Scientist: An arginine stands out on a loop of the target, a JAB domain-containing protein from Rhizobiaceae, facing acidic side chains on our nanobody.

The target: MDNIVLEWQPAKFVLIHLDCLKKMSRYTRGSERDREAGGIFLGNYRGLHTEITAITEPLPLDRRGRFVFDRNDPGHHQAARSAWTRSGRTTTFTGEWHTHPEDVPFPSSVDLGTWAELVKKSVDPLTFIILGWRSNWYGVGHGGRIYPARPVS

The starting nanobody: QVQLQESGGGSVQPGGSLTLSCAASGYTFSLYNPGWFRQAPGKENEGVAAISAVDGETTYADSVKGRFTISRDNAKDTVYLRMNSLKPEDTAIYYCASWRRRRGSGLTEIYWGQGTQVTVSS

Folding the sequences together gives this model.
Amino acid sequence: MDNIVLEWQPAKFVLIHLDCLKKMSRYTRGSERDREAGGIFLGNYRGLHTEITAITEPLPLDRRGRFVFDRNDPGHHQAARSAWTRSGRTTTFTGEWHTHPEDVPFPSSVDLGTWAELVKKSVDPLTFIILGWRSNWYGVGHGGRIYPARPVS
Amino acid sequence: QVQLQESGGGSVQPGGSLTLSCAASGYTFSLYNPGWFRQAPGKENEGVAAISAVDGETTYADSVKGRFTISRDNAKDTVYLRMNSLKPEDTAIYYCASWRRRRGSGLTEIYWGQGTQVTVSS
């Protein structure tokens, strides 16, 4: 098993480390899928390319339910600030992930609205992943738009 | 200047109860999510309980559900943590915190108290 590469525009890529994928996938199986899960992506930029090297996972003060994940615990933001400081100002927030209780997920209007606000405030591309039980939805937000992305590796 | 002042910590036997208080000043308390965190020796800081400033909904860590109750009094700018059925594993420094999360960019401002020790031992 290897890292995954997403392409979201011609020759524009996101590399996702395998351990990030494994951690997220736990929340789509067994009893862990009874509540939506989510977190943020941490990684590095090289121009319009992104390398996702770590994630956050649900924290005790997040709001979780069958059909909701609200990233309320301030620990997610603190993890991003810590990564920035420890890396000498290279590793940062690069996007977010969450699960849907369905086989083939699609962004809701709430998801799209939330992402539009994030994208407005970011000069760098932001990676969005929704994990379903049988497949994932991938996208990248940049320049006020959200582009579907697809695995090419 | 922003201040969060905890009180009510101490030592109790297993099964005992304590109520922590946190008095806030220097900001508009009602606009922020108040909460409690704890750090036991050798462990990471973890969230214990919080109240949403938007809808008043409470959230608890799984380890304390049914035993701990968070409440707030906006007239007194104070948040409380009533802790019942205390266990040795609840031994930690308890910190009051107050934060306001903006949607989108993740711009979160967090204010912290100095901490108060809770010790549960026979």

Colleague: That is the target's Arg63, salt-bridged to the nanobody's Asp55 and Glu57. Numbering is sequential along each chain, not by an antibody scheme. Every structure and outcome here is computed, and none is measured.

Scientist: Swaps are always in the nanobody, and the residues they touch are the target's. Take Ser52Phe in CDR2 with Gly106Phe in CDR3. Ser52 grazes Arg63, and Gly106's backbone hydrogen-bonds to His77.

Colleague: Predicted affinity rises, making this the working design. Phe52 rests against Arg63 and Asn72, while Phe106 nestles among Ile40, His76, His77, Ala80 and Phe93. The nanobody's Asn33 and Trp99 gain hydrogen bonds to Asn72. Burying nonpolar surface probably helps, though neither swap is isolated.

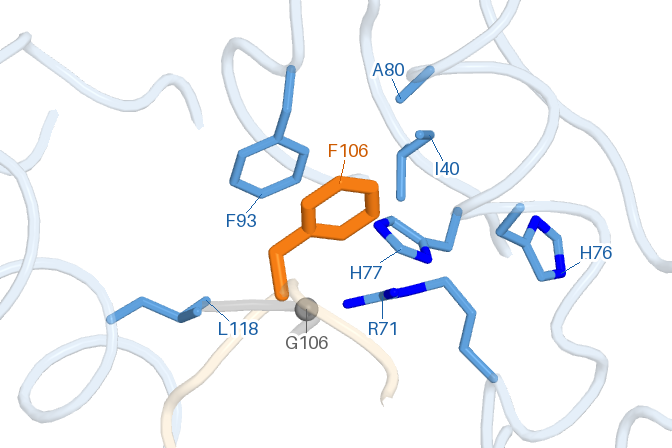
Gly106Phe among the target's Ile40, His77, Ala80 and Phe93, with old in gray, new in orange and target residues in blue. Only one of the repeated predictions is pictured each time, with dashes for its possible hydrogen bonds; some don't hold up in repeat predictions, and the text doesn't count them.

Scientist: What about Phe52Trp, enlarging the ring against Arg63 and Asn72, with Ile110Val in CDR3, where isoleucine touches Pro74?

Colleague: The mutant is a poorer predicted binder. Trp52 additionally reaches Asp70 and Val110 still meets Pro74, so the contacts leave the drop unexplained.

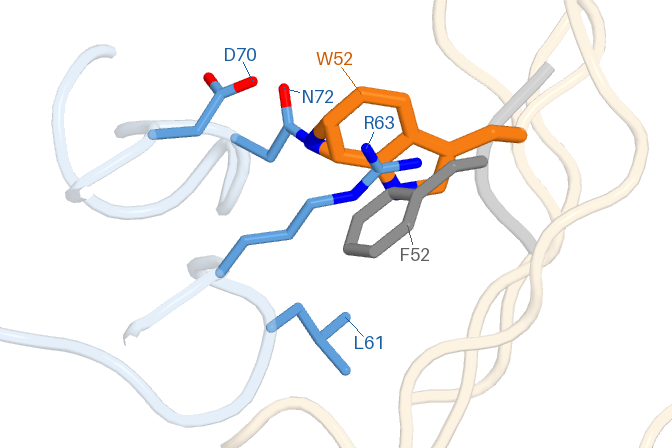
Phe52Trp beside the target's Arg63, Asp70 and Asn72.

Scientist: And Phe52Arg with Phe106Leu, replacing the ring by Arg63 and the ring in the Ile40 pocket?

Colleague: Predicted affinity falls. Arg52 pairs with Asp70 but brings positive charge near Arg63, which loses its bridge to the nanobody's Asp55. Leu106 keeps only Ile40 and Phe93. Repulsion and a less filled pocket may both contribute.

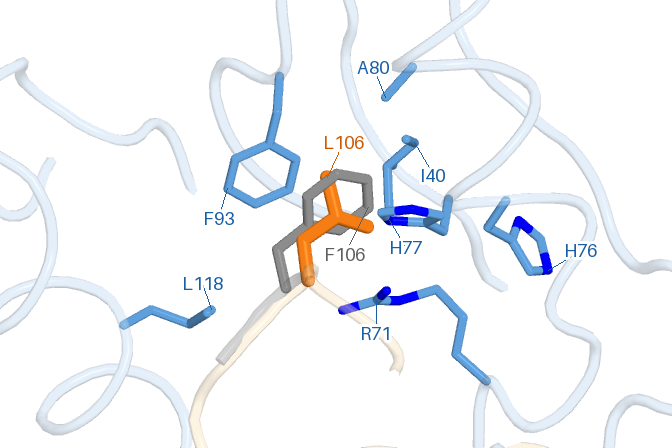
Phe106Leu near the target's Ile40, His77 and Phe93.

Scientist: Phe52Tyr adds a hydroxyl to the ring by Arg63, and Asp55Asn neutralizes that arginine's CDR2 partner. What follows?

Colleague: Predicted affinity is about level, so the working design stays. Tyr52 hydrogen-bonds to Asp70, perhaps offsetting Asn55's lack of lasting contact.

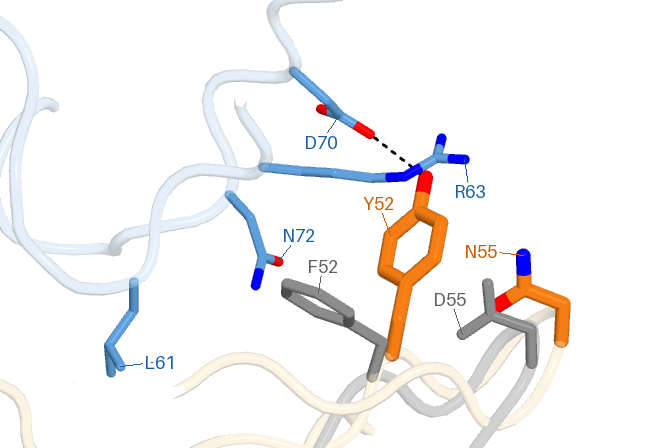
Phe52Tyr and Asp55Asn near the target's Arg63 and Asp70.

Scientist: Suppose Phe52Asn removes the ring from Arg63 and Asn72, alongside Gly104Tyr in CDR3, where glycine skims Thr114, Glu117, Leu118 and Lys121.

Colleague: The predicted effect is neutral, and neither is kept. Asn52 only brushes Arg63, while Tyr104 lies against Glu117 and Lys121. A gain on that helix may balance the loss at the loop.

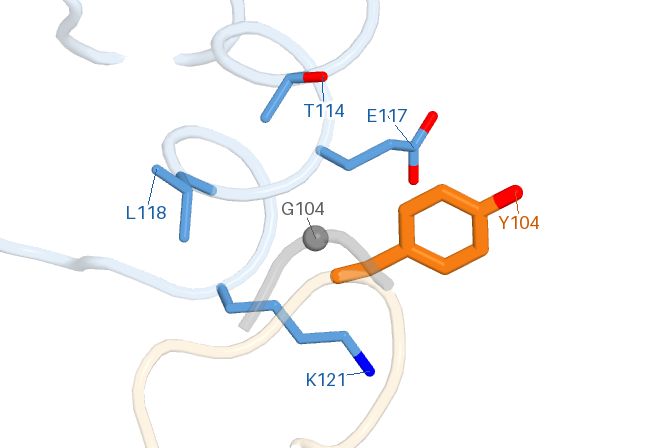
Gly104Tyr beside the target's Glu117 and Lys121.

Scientist: How about Asn33Arg in CDR1 with Phe106Met? Asn33 hydrogen-bonds to Asn72, and Phe106 fills the pocket.

Colleague: This is expected to be a weaker binder. Arg33 keeps the bond, but the nanobody's Trp99 loses one to Asn72, and Met106 finds no stable contact. A flexible chain may seat less well than a rigid ring.

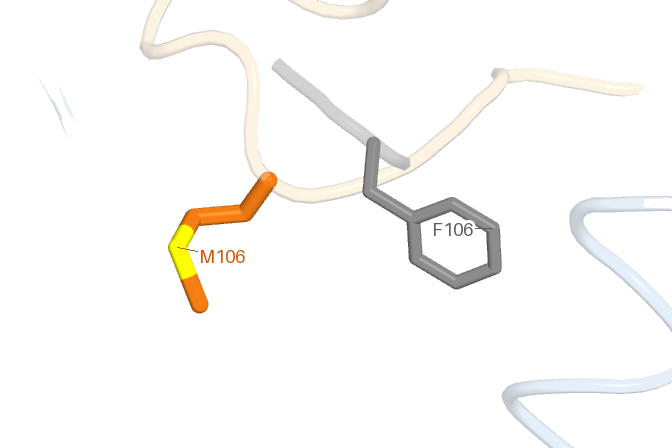
Phe106Met, with the old binder laid onto the new pose and no target residue close enough to draw.

Scientist: Consider Leu31Ile in CDR1 and Leu107Asp in CDR3. Leu31 has no persistent contact, and Leu107 grazes His77.

Colleague: The predicted effect is positive, and both join the working design. Ile31 still lacks a partner, Asp107 still only grazes His77, and the nanobody's Phe106 lets go of His76. The contacts don't account for the gain.

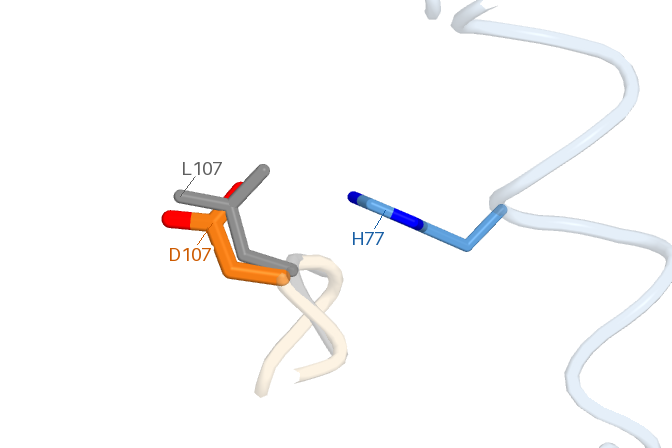
Leu107Asp beside the target's His77.

Scientist: Next, Phe52Lys with Arg101Ile in CDR3? Phe52 leans on Arg63 and Asn72. Arg101 salt-bridges Asp70 and hydrogen-bonds to Arg71's backbone, despite the two arginines' like charges.

Colleague: Predicted affinity falls. Lys52 pairs with Asp70 and Ile101 turns to His77, but the backbone bond goes, as do the links from the nanobody's Asn33 and Asp55. The polar network along this loop seems to matter.

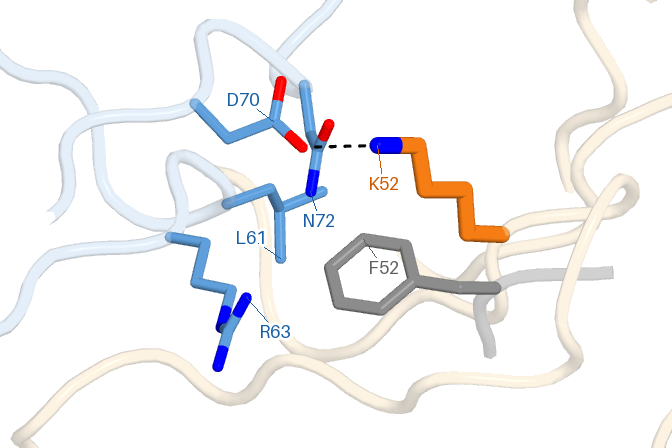
Phe52Lys near the target's Arg63, Asp70 and Asn72.

Scientist: What if Ile110Val, at the Pro74 contact, comes with Tyr32Leu in CDR1, where tyrosine has no steady partner?

Colleague: That mutant is a better predicted binder and becomes the working design. Leu32 has no partner either, and Val110 keeps Pro74. Elsewhere, the nanobody's Thr59 hydrogen-bonds to Pro60's backbone and its Arg101 settles against Asp70 and Arg71, suggesting an indirect improvement in fit.

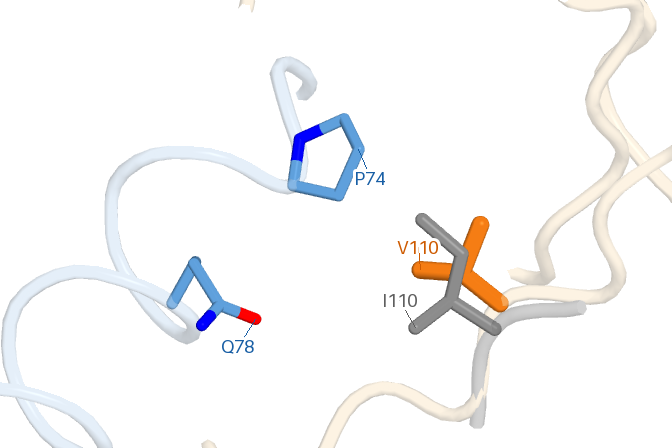
Ile110Val near the target's Pro74 and Gln78.

Scientist: Asp55Ser replaces Arg63's salt-bridge partner, and Phe106Leu the ring touching Ile40, His77, Ala80 and Phe93. How does that fare?

Colleague: The predicted effect is negative. Ser55 makes no lasting contact, and Leu106 misses Ala80. Either loss could be responsible, though the bridge was given up without a net cost when Asn55 came with Tyr52.

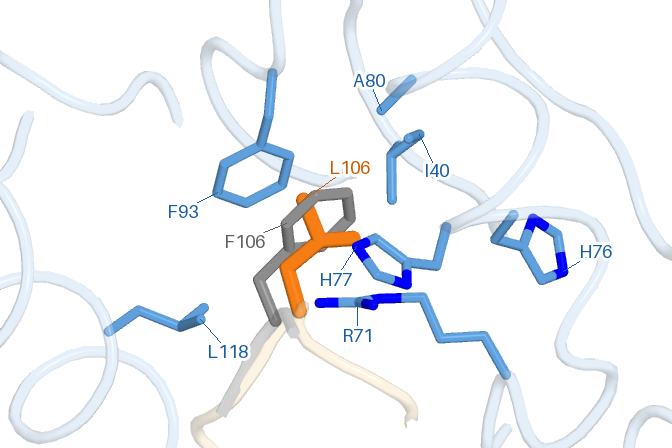
Phe106Leu among the target's Ile40, His77, Ala80 and Phe93.

Scientist: And Val54Ala in CDR2 with Arg103Gln in CDR3? Val54 brushes Arg63, while Arg103 salt-bridges Asp70 and hydrogen-bonds to Phe69's backbone.

Colleague: A weaker binder is expected. Ala54 loses touch, and Gln103 bonds to Thr114 instead. The nanobody's Thr59 also loses its Pro60 bond, and its Arg101 sits less snugly on Asp70. Neutral glutamine probably cannot replace a charge pair.

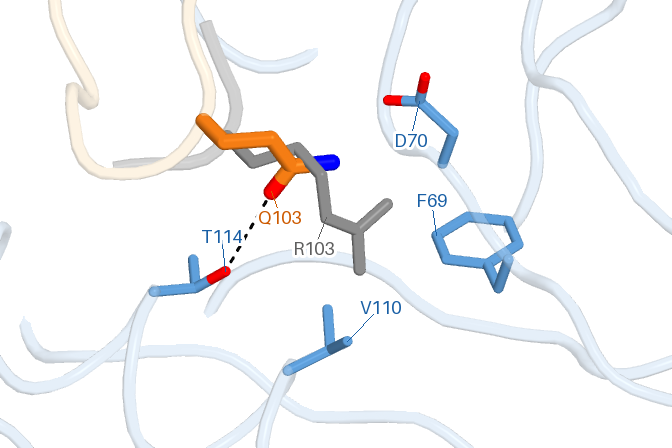
Arg103Gln near the target's Phe69, Asp70 and Thr114.

Scientist: Then Asp55Arg, reversing the charge paired with Arg63, and Phe106Trp, enlarging the ring in the pocket?

Colleague: Predicted affinity falls steeply. Arg55 faces a like charge, and Trp106 keeps only Ala80 and Phe93. The nanobody's Thr59, Trp99 and Arg101 lose contacts too. Repulsion and an oversized ring may together unseat it.

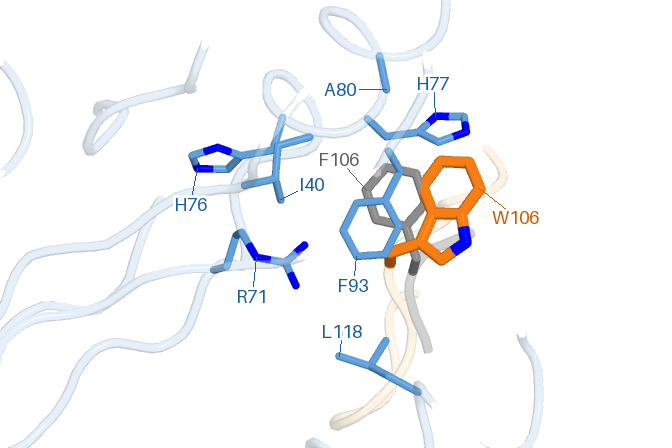
Phe106Trp near the target's Ile40, Ala80 and Phe93.

Scientist: What of Gly104Asn with Ser105Ala in CDR3? Both old residues skim the helix carrying Leu118 and Lys121.

Colleague: It is a poorer predicted binder. Asn104 meets Glu117 and Ala105 stays marginal, while the nanobody's Thr59 loses its Pro60 bond and its Arg101 loosens against Asp70. The pose may shift, but the cause is unclear.

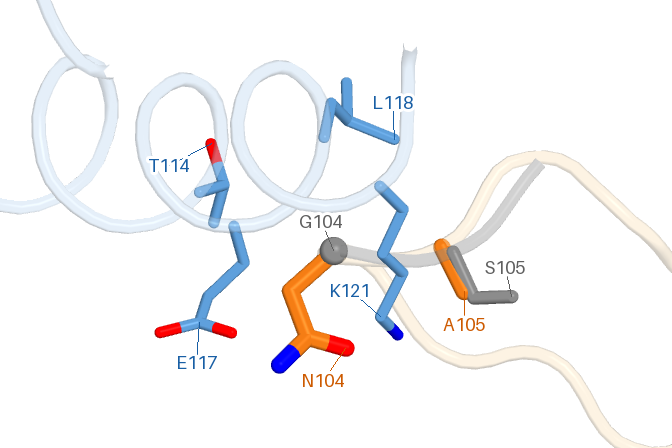
Gly104Asn and Ser105Ala beside the target's Glu117, Leu118 and Lys121.

Scientist: Take Phe106Gly with Asp107Gly, removing the pocket's ring and the side chain grazing His77.

Colleague: The predicted effect is strongly negative, and the nanobody cannot be placed reliably. Adjacent glycines would leave the pocket empty and probably make CDR3 floppier.

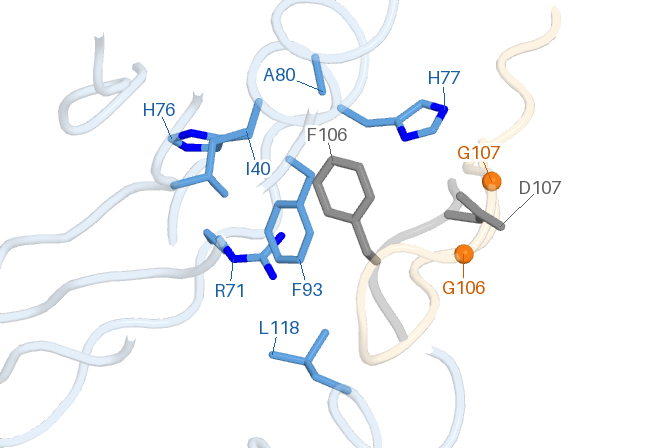
Phe106Gly and Asp107Gly near the target's Ile40, His77 and Phe93.

Scientist: How do Arg101His and Ser105Thr do? Arg101 engages Asp70, Arg71 and Asn72, and Ser105 brushes Leu118 and Lys121.

Colleague: Predicted affinity hardly moves, so the working design stands. His101 keeps those neighbors and the backbone bond, and hydrogen-bonds to Asp70, while Thr105 bonds to Lys121. Hydrogen bonding may matter more than charge at position 101.

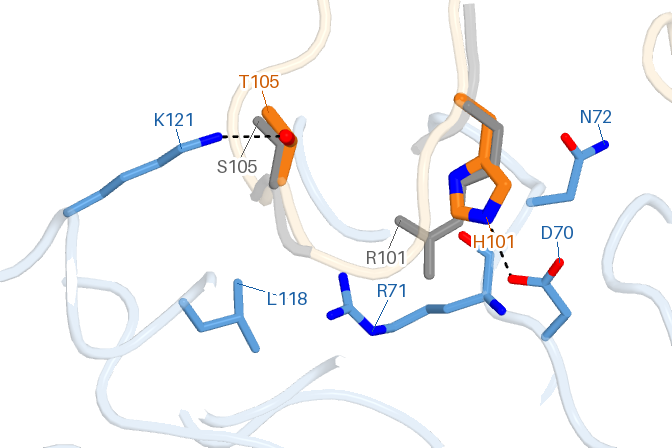
Arg101His and Ser105Thr near the target's Asp70, Arg71 and Lys121.

Scientist: And Asp55Glu, lengthening Arg63's partner, with Val110Trp at the Pro74 contact?

Colleague: This is expected to be a much weaker binder, with no trustworthy modelled arrangement. Glutamate preserves the charge, so tryptophan's bulk is the likelier cause, though the swaps aren't separated.

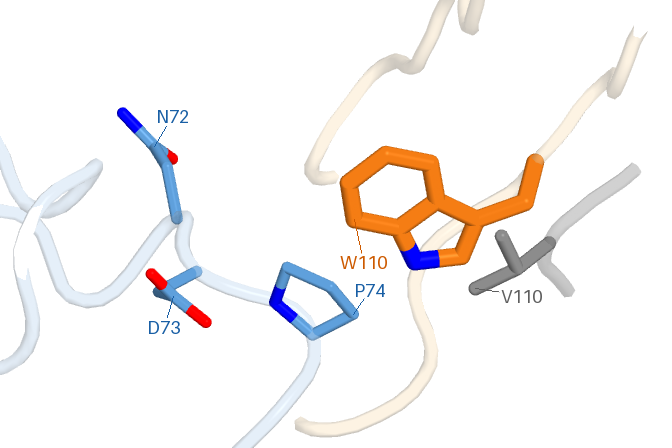
Val110Trp near the target's Asn72, Asp73 and Pro74.

Scientist: What about Trp99Leu with Arg101Asp? Trp99, in CDR3, covers Leu61, Asn72 and Pro74 and bonds to Asn72's backbone. Arg101 pairs with Asp70.

Colleague: Predicted affinity falls sharply, and the binding geometry becomes uncertain. Leucine lacks tryptophan's broad face and hydrogen-bond donor, and aspartate would probably repel Asp70.

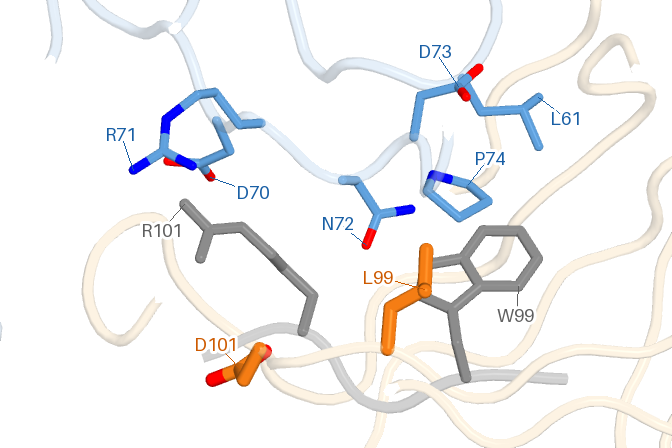
Trp99Leu and Arg101Asp near the target's Leu61, Asp70, Asn72 and Pro74.

Scientist: Which design comes out best overall?

Colleague: The one carrying Leu31Ile, Tyr32Leu, Ser52Phe, Gly106Phe, Leu107Asp and Ile110Val. It is a far better predicted binder than the start, with a confidently modelled interface.

Its sequence: QVQLQESGGGSVQPGGSLTLSCAASGYTFSILNPGWFRQAPGKENEGVAAIFAVDGETTYADSVKGRFTISRDNAKDTVYLRMNSLKPEDTAIYYCASWRRRRGSFDTEVYWGQGTQVTVSS

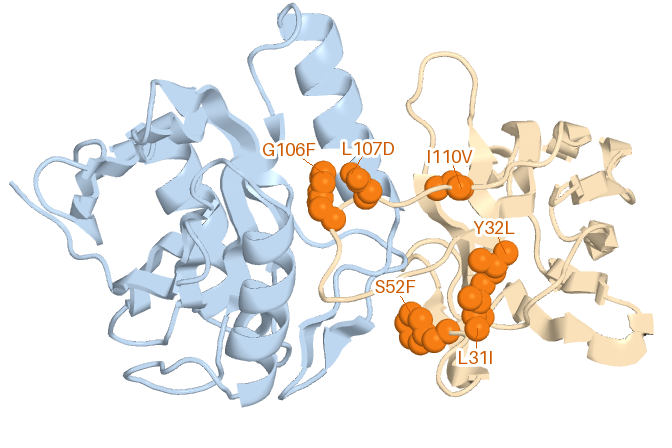
The whole final complex, with the target pale blue, the nanobody pale orange and side chains differing from the start as orange spheres.

Scientist: So what does this target want from a binder?

Colleague: With the caution that swaps came in pairs, the predictions favor phenylalanine at nanobody position 106, in the pocket of Ile40, His77, Ala80 and Phe93. They favor the nanobody's Trp99 and Phe37 over Leu61 and Pro74, with valine or isoleucine at 110. Arg63 is suited by an uncharged residue at 52, such as phenylalanine, and aspartate at 55. Around Asp70 and Asn72, the nanobody needs hydrogen-bond donors: Asn33, Arg103, and arginine or histidine at 101. The predictions argue against positive charge at 52 or 55, an acid at 101, tryptophan at 52 or 110, and every alternative tried to the phenylalanine at 106.